A helical lysine stood out at the binding site of the target, a ketosteroid isomerase-like protein from Cytophagales. The site also held an acidic patch, a glycine-rich loop, and strands bearing hydrophobic side chains and arginines. All structures and binding effects described here were computed, not measured.

Target sequence: MKQNLLLSFSVLLICFSSALAQKKTTAQQEVEKMVVLFFDALTEADMPKLRQTCTDDFLLLEDGEVWNLDTLQAKLAGGRPADFKRVNSFDFFRTDVRGDVAWLAYENTAVITRGQRERTIRWLESAVLEKTKRGWRLRVLHSTVIRDKP

Starting minibinder, 93 residues: MELTSSEAMAAFDELLDRVEENRGDPEAMERAYEEAKELWRDRLPLPESPEDPNAELGWIILYAAIDLWVFGDIDPAFIDEARARIARLRARL

Modelled complex:
Amino acid sequence: MKQNLLLSFSVLLICFSSALAQKKTTAQQEVEKMVVLFFDALTEADMPKLRQTCTDDFLLLEDGEVWNLDTLQAKLAGGRPADFKRVNSFDFFRTDVRGDVAWLAYENTAVITRGQRERTIRWLESAVLEKTKRGWRLRVLHSTVIRDKP
Amino acid sequence: MELTSSEAMAAFDELLDRVEENRGDPEAMERAYEEAKELWRDRLPLPESPEDPNAELGWIILYAAIDLWVFGDIDPAFIDEARARIARLRARL
């Protein structure tokens, strides 16, 4: 019985310390939220939402390619398989805000499903955001896949 | 560099044939992935409208490439769907 009480005490202290350690400013929270909204919009192929998360001159850098929003819109036209699902989660290592510019570094984890098949893919990503009159917007996103092997 | 829609459909049909013929061969599936990726990124012209055959062809090729990259294979049911869609697109050209 005493061991269960100590475990409960330790869990409470760990949780409390973790909450206190997350002293993010409003600006830091907003820029991280914009990354989440970008990937939500991308998953849903919702181009109006995607554009709302970005500056007009946004660039996506991935796999040796550079894409703007018009290219993204054209290449995502036509649809998706009905059984495709993607769920992203993020571990933000760094969220720096300096005036009207922000820099993020994070791991992006996606669970991708096709019918009964499921796989987890991970990327290391960085993003640059700019504060506009309408709030923070993504200006550059650079993504590199994490390969488990050879 | 860019292909016509008809040429892209033919290239993609051939890619699907190689996937079916070489199931269980990781090197063949990796080559198929690289071919599908190049076709989608570099060779297929951007659609001019949602009705452009390249819009539907584009997403078929994209999700084949995603399946090859993520799962190392394309499900036979999706190959059947892709071929049926390509056949309908060809009939409208």
């Amino acid at each position: 019985m005493k061991q269960n009480l100590l475990l409960s005490f330790s869990v409470l202290l760990i949780c409390f310390s973790s909450a206190l350690a997350q002293k993010k400013t409003t600006a830091q929270q907003e820029v991280e939220k914009m990354v989440v909204l970008f990937f939500d919009a991308l998953t849903e192929a919702d181009m109006p939402k995607l554009r709302q998360t970005c500056t007009d001159d946004f660039l996506l850098l991935e796999d040796g390619e550079v894409w703007n929003l018009d290219t993204l819109q054209a290449k995502l036209a036509g649809g998706r398989p009905a059984d495709f699902k993607r769920v992203n989660s993020f571990d933000f290592f760094r969220t720096d805000v300096r005036g009207d510019v922000a820099w993020l570094a994070y791991e992006n984890t996606a669970v991708i499903t096709r019918g009964q098949r499921e796989r987890t893919i991970r990327w290391l990503e960085s993003a640059v955001l700019e504060k506009t009159k309408r709030g923070w917007r993504l200006r550059v996103l650079h993504s590199t896949v994490i390969r488990d092997k050879p | 560099m860019e292909l016509t829609s008809s040429e892209a459909m033919a290239a993609f049909d051939e890619l699907l044939d190689r996937v079916e013929e070489n199931r269980g061969d990781p090197e063949a599936m990796e080559r198929a992935y690289e071919e599908a990726k190049e076709l989608w990124r570099d060779r297929l012209p951007l659609p001019e409208s949602p009705e452009d055959p390249n819009a539907e062809l584009g997403w078929i090729i994209l999700y084949a490439a995603i399946d090859l990259w993520v799962f190392g294979d394309i499900d036979p049911a999706f190959i059947d769907e892709a071929r049926a869609r390509i056949a309908r697109l060809r009939a409208r050209l």

The first mutant put phenylalanine in place of both Trp40 and Trp69 of the binder. The former had touched target Trp67 and Lys75, the latter target Ile121, Trp123 and Val145. In this variant, predicted recognition of the target about equalled that of the starting design. The smaller rings no longer reached the target's tryptophans, suggesting those contacts were dispensable. Neither edit was kept.

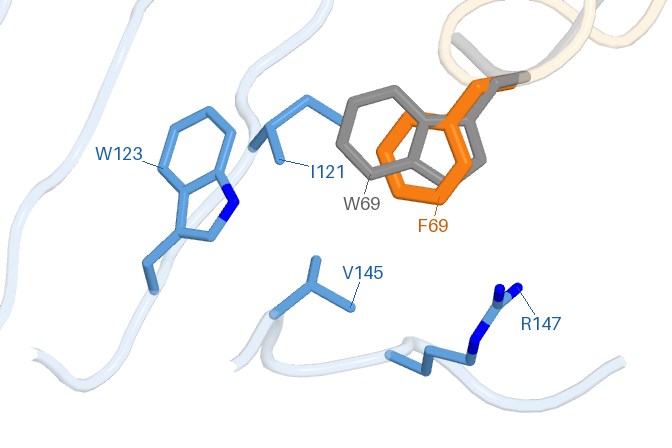
Phenylalanine (orange) in place of Trp69 (gray), with target Ile121, Trp123 and Val145 (blue). These views use one predicted model apiece and draw its polar contacts as dashes; the text counts only contacts that most of the models share.

Phenylalanine in place of Trp40 was then paired with histidine in place of Asp42, a helix 2 residue close to target Glu65. Following these edits, predicted binding was enhanced, making this the best design so far. Phe40 still touched target Lys75, while His42 hydrogen-bonded to Glu65. Relief of repulsion between two acids was a plausible reason, though the histidine was not tested alone.

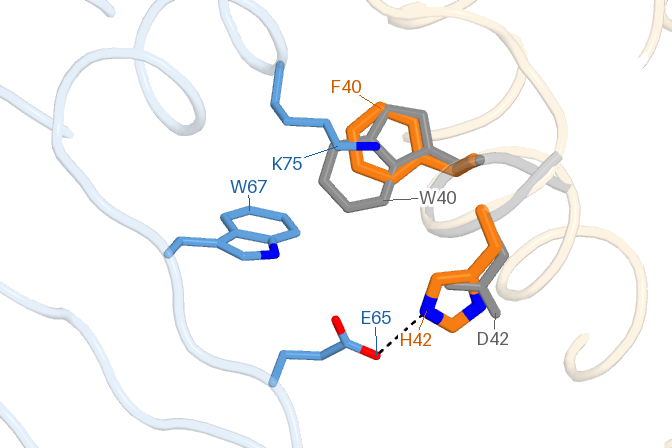
Phenylalanine and histidine in place of Trp40 and Asp42, with target Glu65, Trp67 and Lys75.

Tyrosine in place of Phe71 altered a helix 3 ring lying against target Ile112, Arg114, Arg117, Glu118 and Arg119. The edit greatly destabilized the modelled complex and was dropped. The binder shifted, and Tyr71 hydrogen-bonded to the Glu118 backbone while packing only against Arg119. Accommodating the hydroxyl probably cost the ring its broad contact.

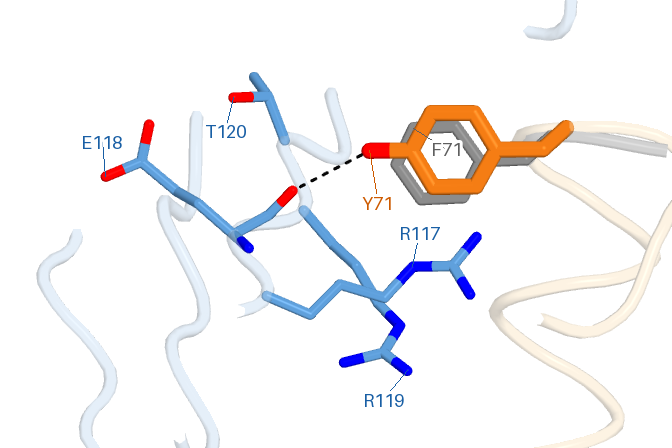
Tyrosine in place of Phe71, binders superimposed, with target Arg117, Glu118 and Arg119.

Another mutant combined valine in place of Leu46, a loop residue touching target Ala74 and Lys75, with lysine in place of Tyr63, which reached from helix 3 to target Arg80, Pro81 and Phe84. Predicted recognition was far poorer than in the best design so far. The binder shifted, Val46 only grazed Ala74, and Lys63 found no lasting partner. A positive charge likely made a poor substitute for a ring beside arginine.

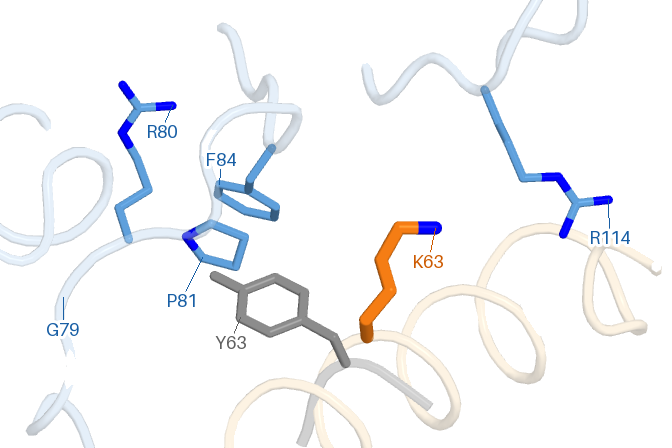
Lysine in place of Tyr63, with target Arg80, Pro81 and Phe84.

Histidine in place of Arg41 came with leucine in place of Ala55. The arginine had formed a salt bridge with target Asp63 and contacted Glu65 and Lys75; the alanine had touched target Ala77. Following these edits, computed binding was sharply reduced. Leu55 still met Ala77, and His41 lay against target Glu65 and Trp67 without the salt bridge, whose loss may have contributed.

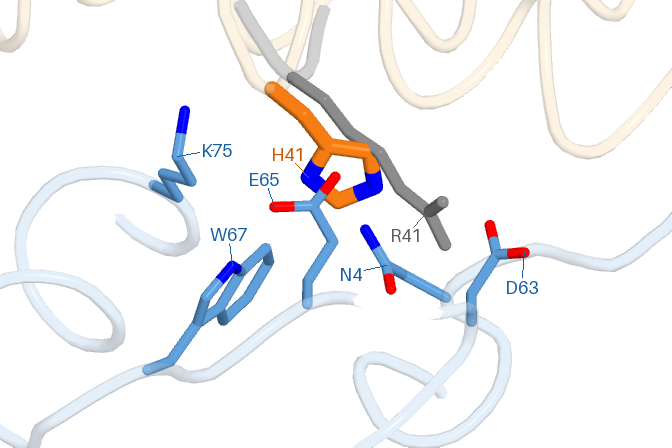
Histidine in place of Arg41, with target Asp63, Glu65 and Trp67.

Glutamate in place of Phe40, which rested on target Lys75, accompanied phenylalanine in place of Trp69, which covered target Ile121, Trp123 and Val145. The pair stabilized the predicted complex and was carried forward. Glu40 formed a salt bridge with Lys75, Phe69 retained Ile121 and Val145, and binder Arg41 gained a bridge to target Glu65. Better charge pairing may have outweighed looser packing at binder Leu46.

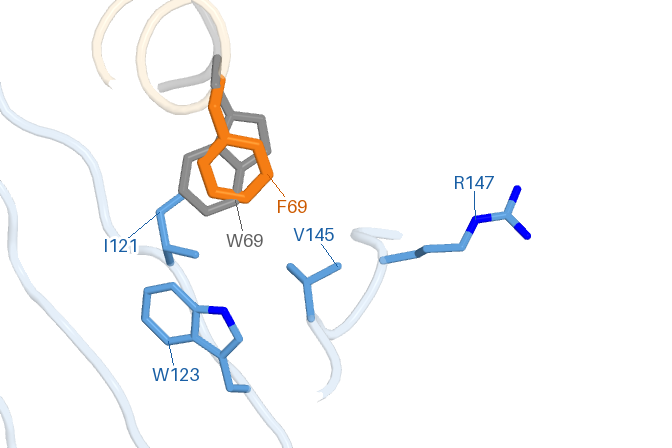
Phenylalanine in place of Trp69, with target Ile121, Trp123 and Val145.

On helix 2, valine went in place of both Tyr33, which grazed target Asp63, and Lys37, which formed a salt bridge with it. In this variant, modelled recognition was far poorer than in the best design so far. Neither valine held contact with the target, and the missing charge pair was a likely cause.

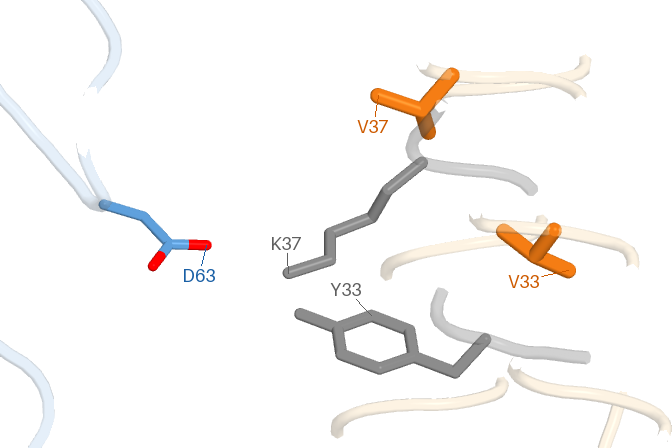
Valine in place of Tyr33 and Lys37, with target Asp63.

Tyrosine in place of Leu46 enlarged a side chain that now only brushed target Ala74. Following this edit, predicted binding was essentially unaltered, so leucine stayed. Tyr46 packed against Ala74 and hydrogen-bonded to the backbone of target Asp70. Losses elsewhere, including binder Arg41's bridge to target Glu65, perhaps cancelled these gains.

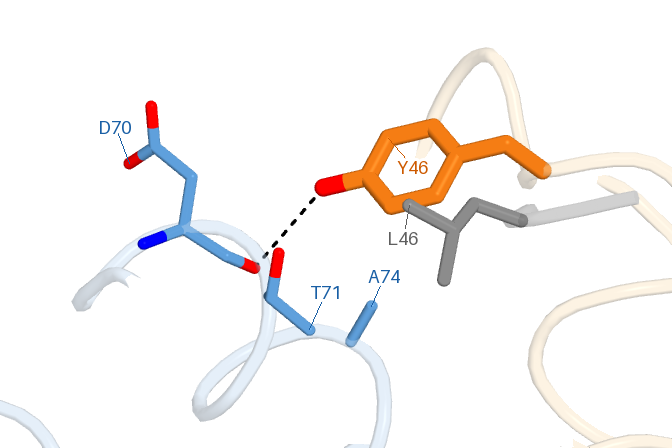
Tyrosine in place of Leu46, with target Asp70, Thr71 and Ala74.

Phenylalanine in place of Tyr33, at the fringe of target Asp63, joined isoleucine in place of Val70, which sat against target Ile112, Arg119 and Ile121. These edits destabilized the computed complex. Phe33 had no stable contact and Ile70 kept the same neighbours, while binder Asp67 stopped packing against target Arg114. The contacts offered no clear explanation.

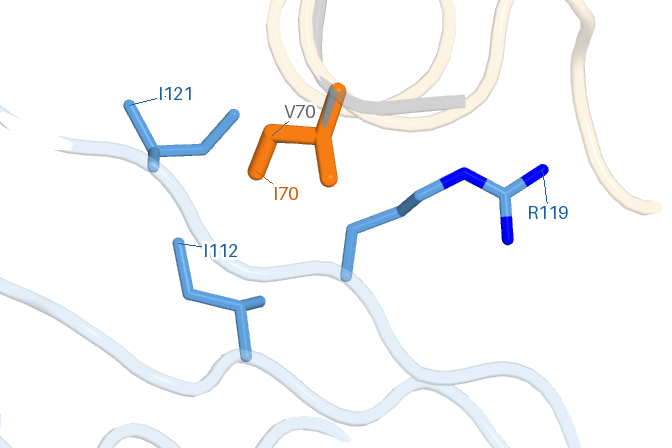
Isoleucine in place of Val70, with target Ile112, Arg119 and Ile121.

Asparagine in place of Leu46 made the side chain skimming target Ala74 polar. In this mutant, predicted recognition was poorer than in the best design so far. Asn46 engaged nothing consistently, and binder Arg41 and Asp67 lost some packing. Since leucine and tyrosine fared alike, bulk here may have helped seat the binder.

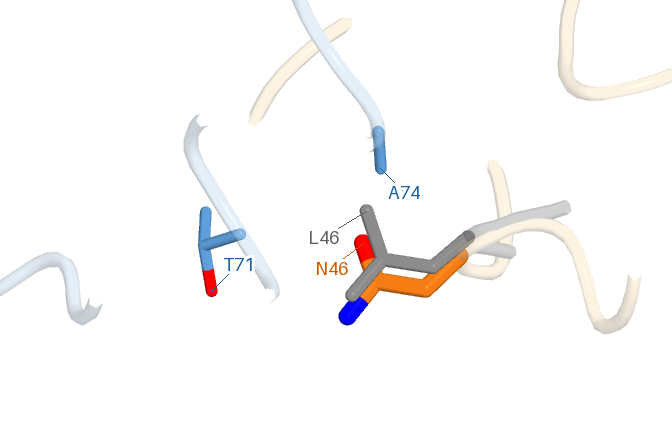
Asparagine in place of Leu46, with target Thr71 and Ala74.

Two starting residues then returned: aspartate in place of His42, the partner of target Glu65, and tryptophan in place of Phe69, which touched target Ile121 and Val145. Following these edits, modelled binding was reduced. Trp69 regained target Trp123, but Asp42 again faced a like charge, so repulsion plausibly played a part.

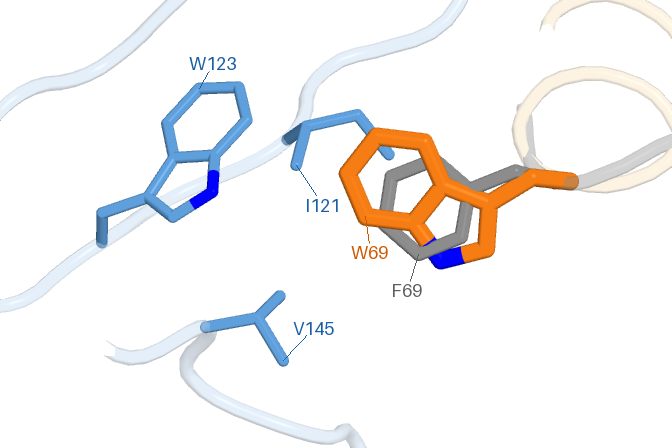
Tryptophan in place of Phe69, with target Ile121, Trp123 and Val145.

Serine in place of Trp59 removed a helix 3 ring that lay against target Gly78 and Pro81 and hydrogen-bonded to the backbone of Gly78 and Gly79. This edit stabilized the predicted complex and joined the best design so far. Ser59 lost Pro81 but still bonded to both glycines, while binder Leu46 and Ala55 settled against target Ala74 and Ala77. A small side chain probably let these surfaces approach more closely.

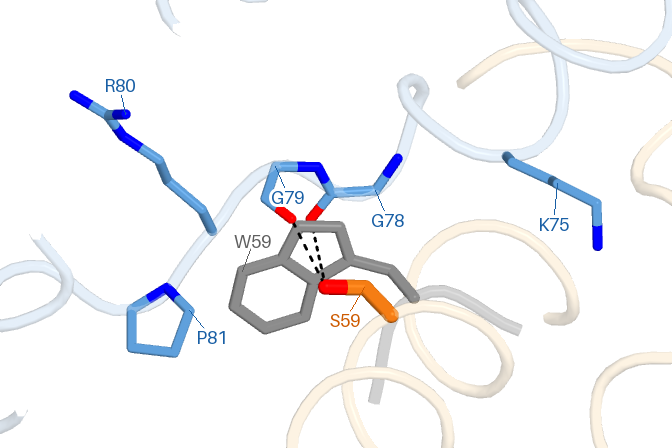
Serine in place of Trp59, with target Gly78, Gly79 and Pro81.

Tyrosine in place of Phe69, against target Ile121 and Val145, came with alanine in place of Phe78, a helix 4 residue grazing target Pro81 and Arg114. Computed recognition about equalled that of the best design so far, and neither edit was kept. Tyr69 held the same partners and Ala78 just reached Arg114, suggesting both positions had some tolerance.

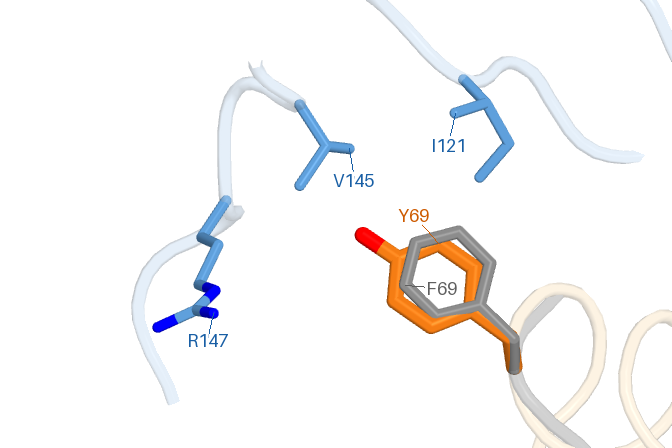
Tyrosine in place of Phe69, with target Ile121, Val145 and Arg147.

Histidine in place of Tyr63, the ring on target Arg80, Pro81 and Phe84, accompanied glycine in place of Asp75, a loop residue salt-bridged to target Arg117. Following these edits, predicted binding was greatly reduced. The binder docked differently, with His63 hydrogen-bonding to target Glu62 and Asp63, and Gly75 disengaged. Losing packing and a charge pair together probably undermined the original arrangement.

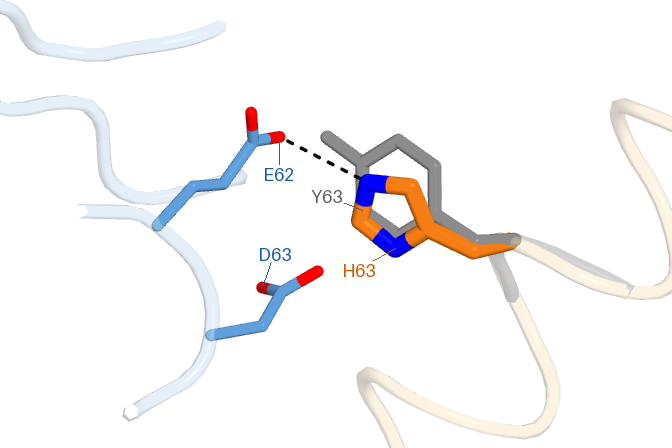
Histidine in place of Tyr63, binders superimposed, with target Glu62 and Asp63.

Asparagine in place of Ser59, bonded to target Gly78 and Gly79, was combined with tryptophan in place of Phe69, beside target Ile121 and Val145. The combination destabilized the modelled complex. Trp69 added target Trp123, but Asn59 lost the hydrogen bond to Gly78, and binder Ala55 left target Ala77. Asparagine may have fitted the loop less neatly, although either edit could have been responsible.

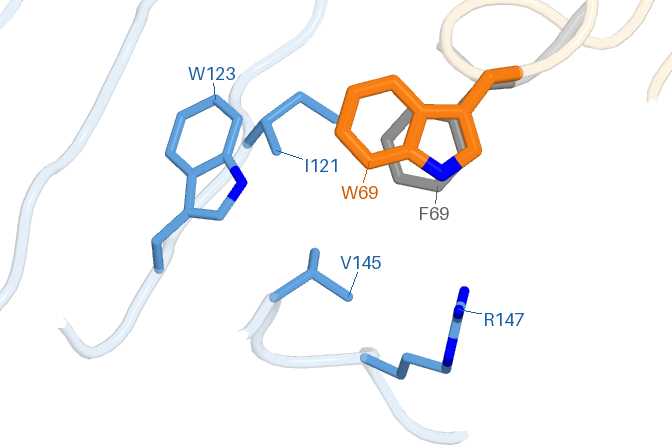
Tryptophan in place of Phe69, with target Ile121, Trp123, Val145 and Arg147.

Lysine in place of Glu56, which grazed target Gly78, came with serine in place of Asp73, another loop partner of target Arg117. In this variant, predicted recognition was far poorer than in the best design so far. The binder adopted a different orientation, with Lys56 brushing target Gly64 and Ser73 unpaired. Removing acids and adding a base likely suited the arginine-rich surface poorly.

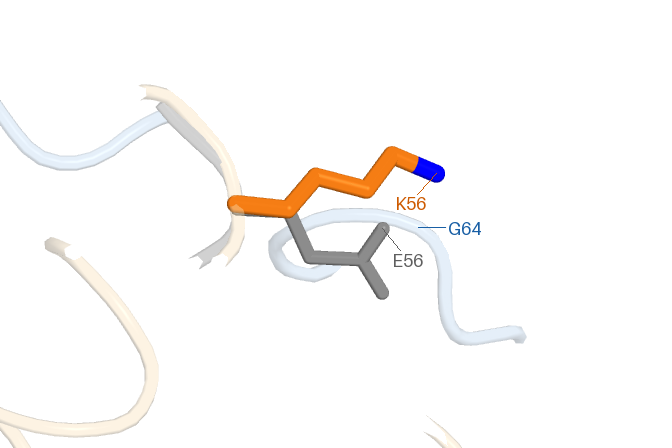
Lysine in place of Glu56, binders superimposed, with target Gly64.

Aspartate in place of Glu40 and isoleucine in place of Asp67 changed the residues salt-bridged to target Lys75 and Arg114, respectively. Following these edits, computed binding was sharply reduced. Asp40 kept its bridge, Ile67 merely rested against Arg114, and binder Arg41 lost its hold on target Asp63. Weaker charge pairing in both regions was the likely reason.

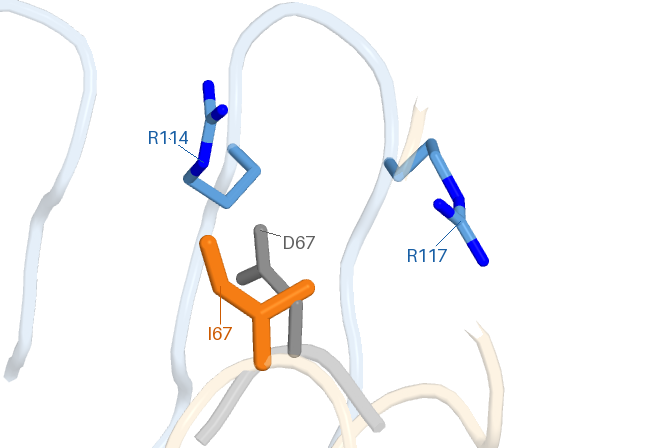
Isoleucine in place of Asp67, with target Arg114 and Arg117.

The best design overall carried glutamate in place of Trp40, histidine in place of Asp42, serine in place of Trp59 and phenylalanine in place of Trp69. It was predicted to bind far better than the starting design, through a confidently modelled interface.

Final sequence: MELTSSEAMAAFDELLDRVEENRGDPEAMERAYEEAKELERHRLPLPESPEDPNAELGSIILYAAIDLFVFGDIDPAFIDEARARIARLRARL

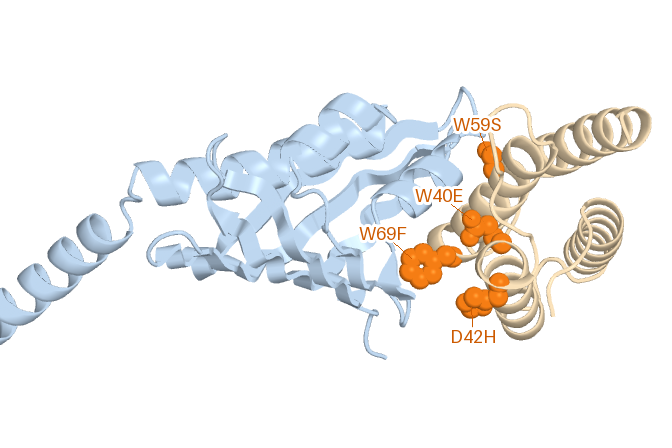
The final complex, with the target pale blue, the binder pale orange and the changed side chains as orange spheres.

The predictions favored matching the target's charges. On binder helix 2, that meant basic Lys37 and Arg41 facing target Asp63, Glu40 facing target Lys75, and a hydrogen-bonding His42 rather than an acid beside target Glu65. Farther along, binder Asp67, Asp73 and Asp75 complemented target Arg114 and Arg117.

On helix 3, they favored small, polar Ser59 against the glycine-rich loop, aromatic Tyr63 over target Pro81 and Phe84, and hydrophobic Phe69, Val70 and Phe71 against the strands. They argued against asparagine at binder position 46, tyrosine at 71, and combinations that removed Tyr63 or the salt-bridging charges. Fit appeared to matter more than side-chain size, since the best design had given up every tryptophan that the binder first brought to the interface.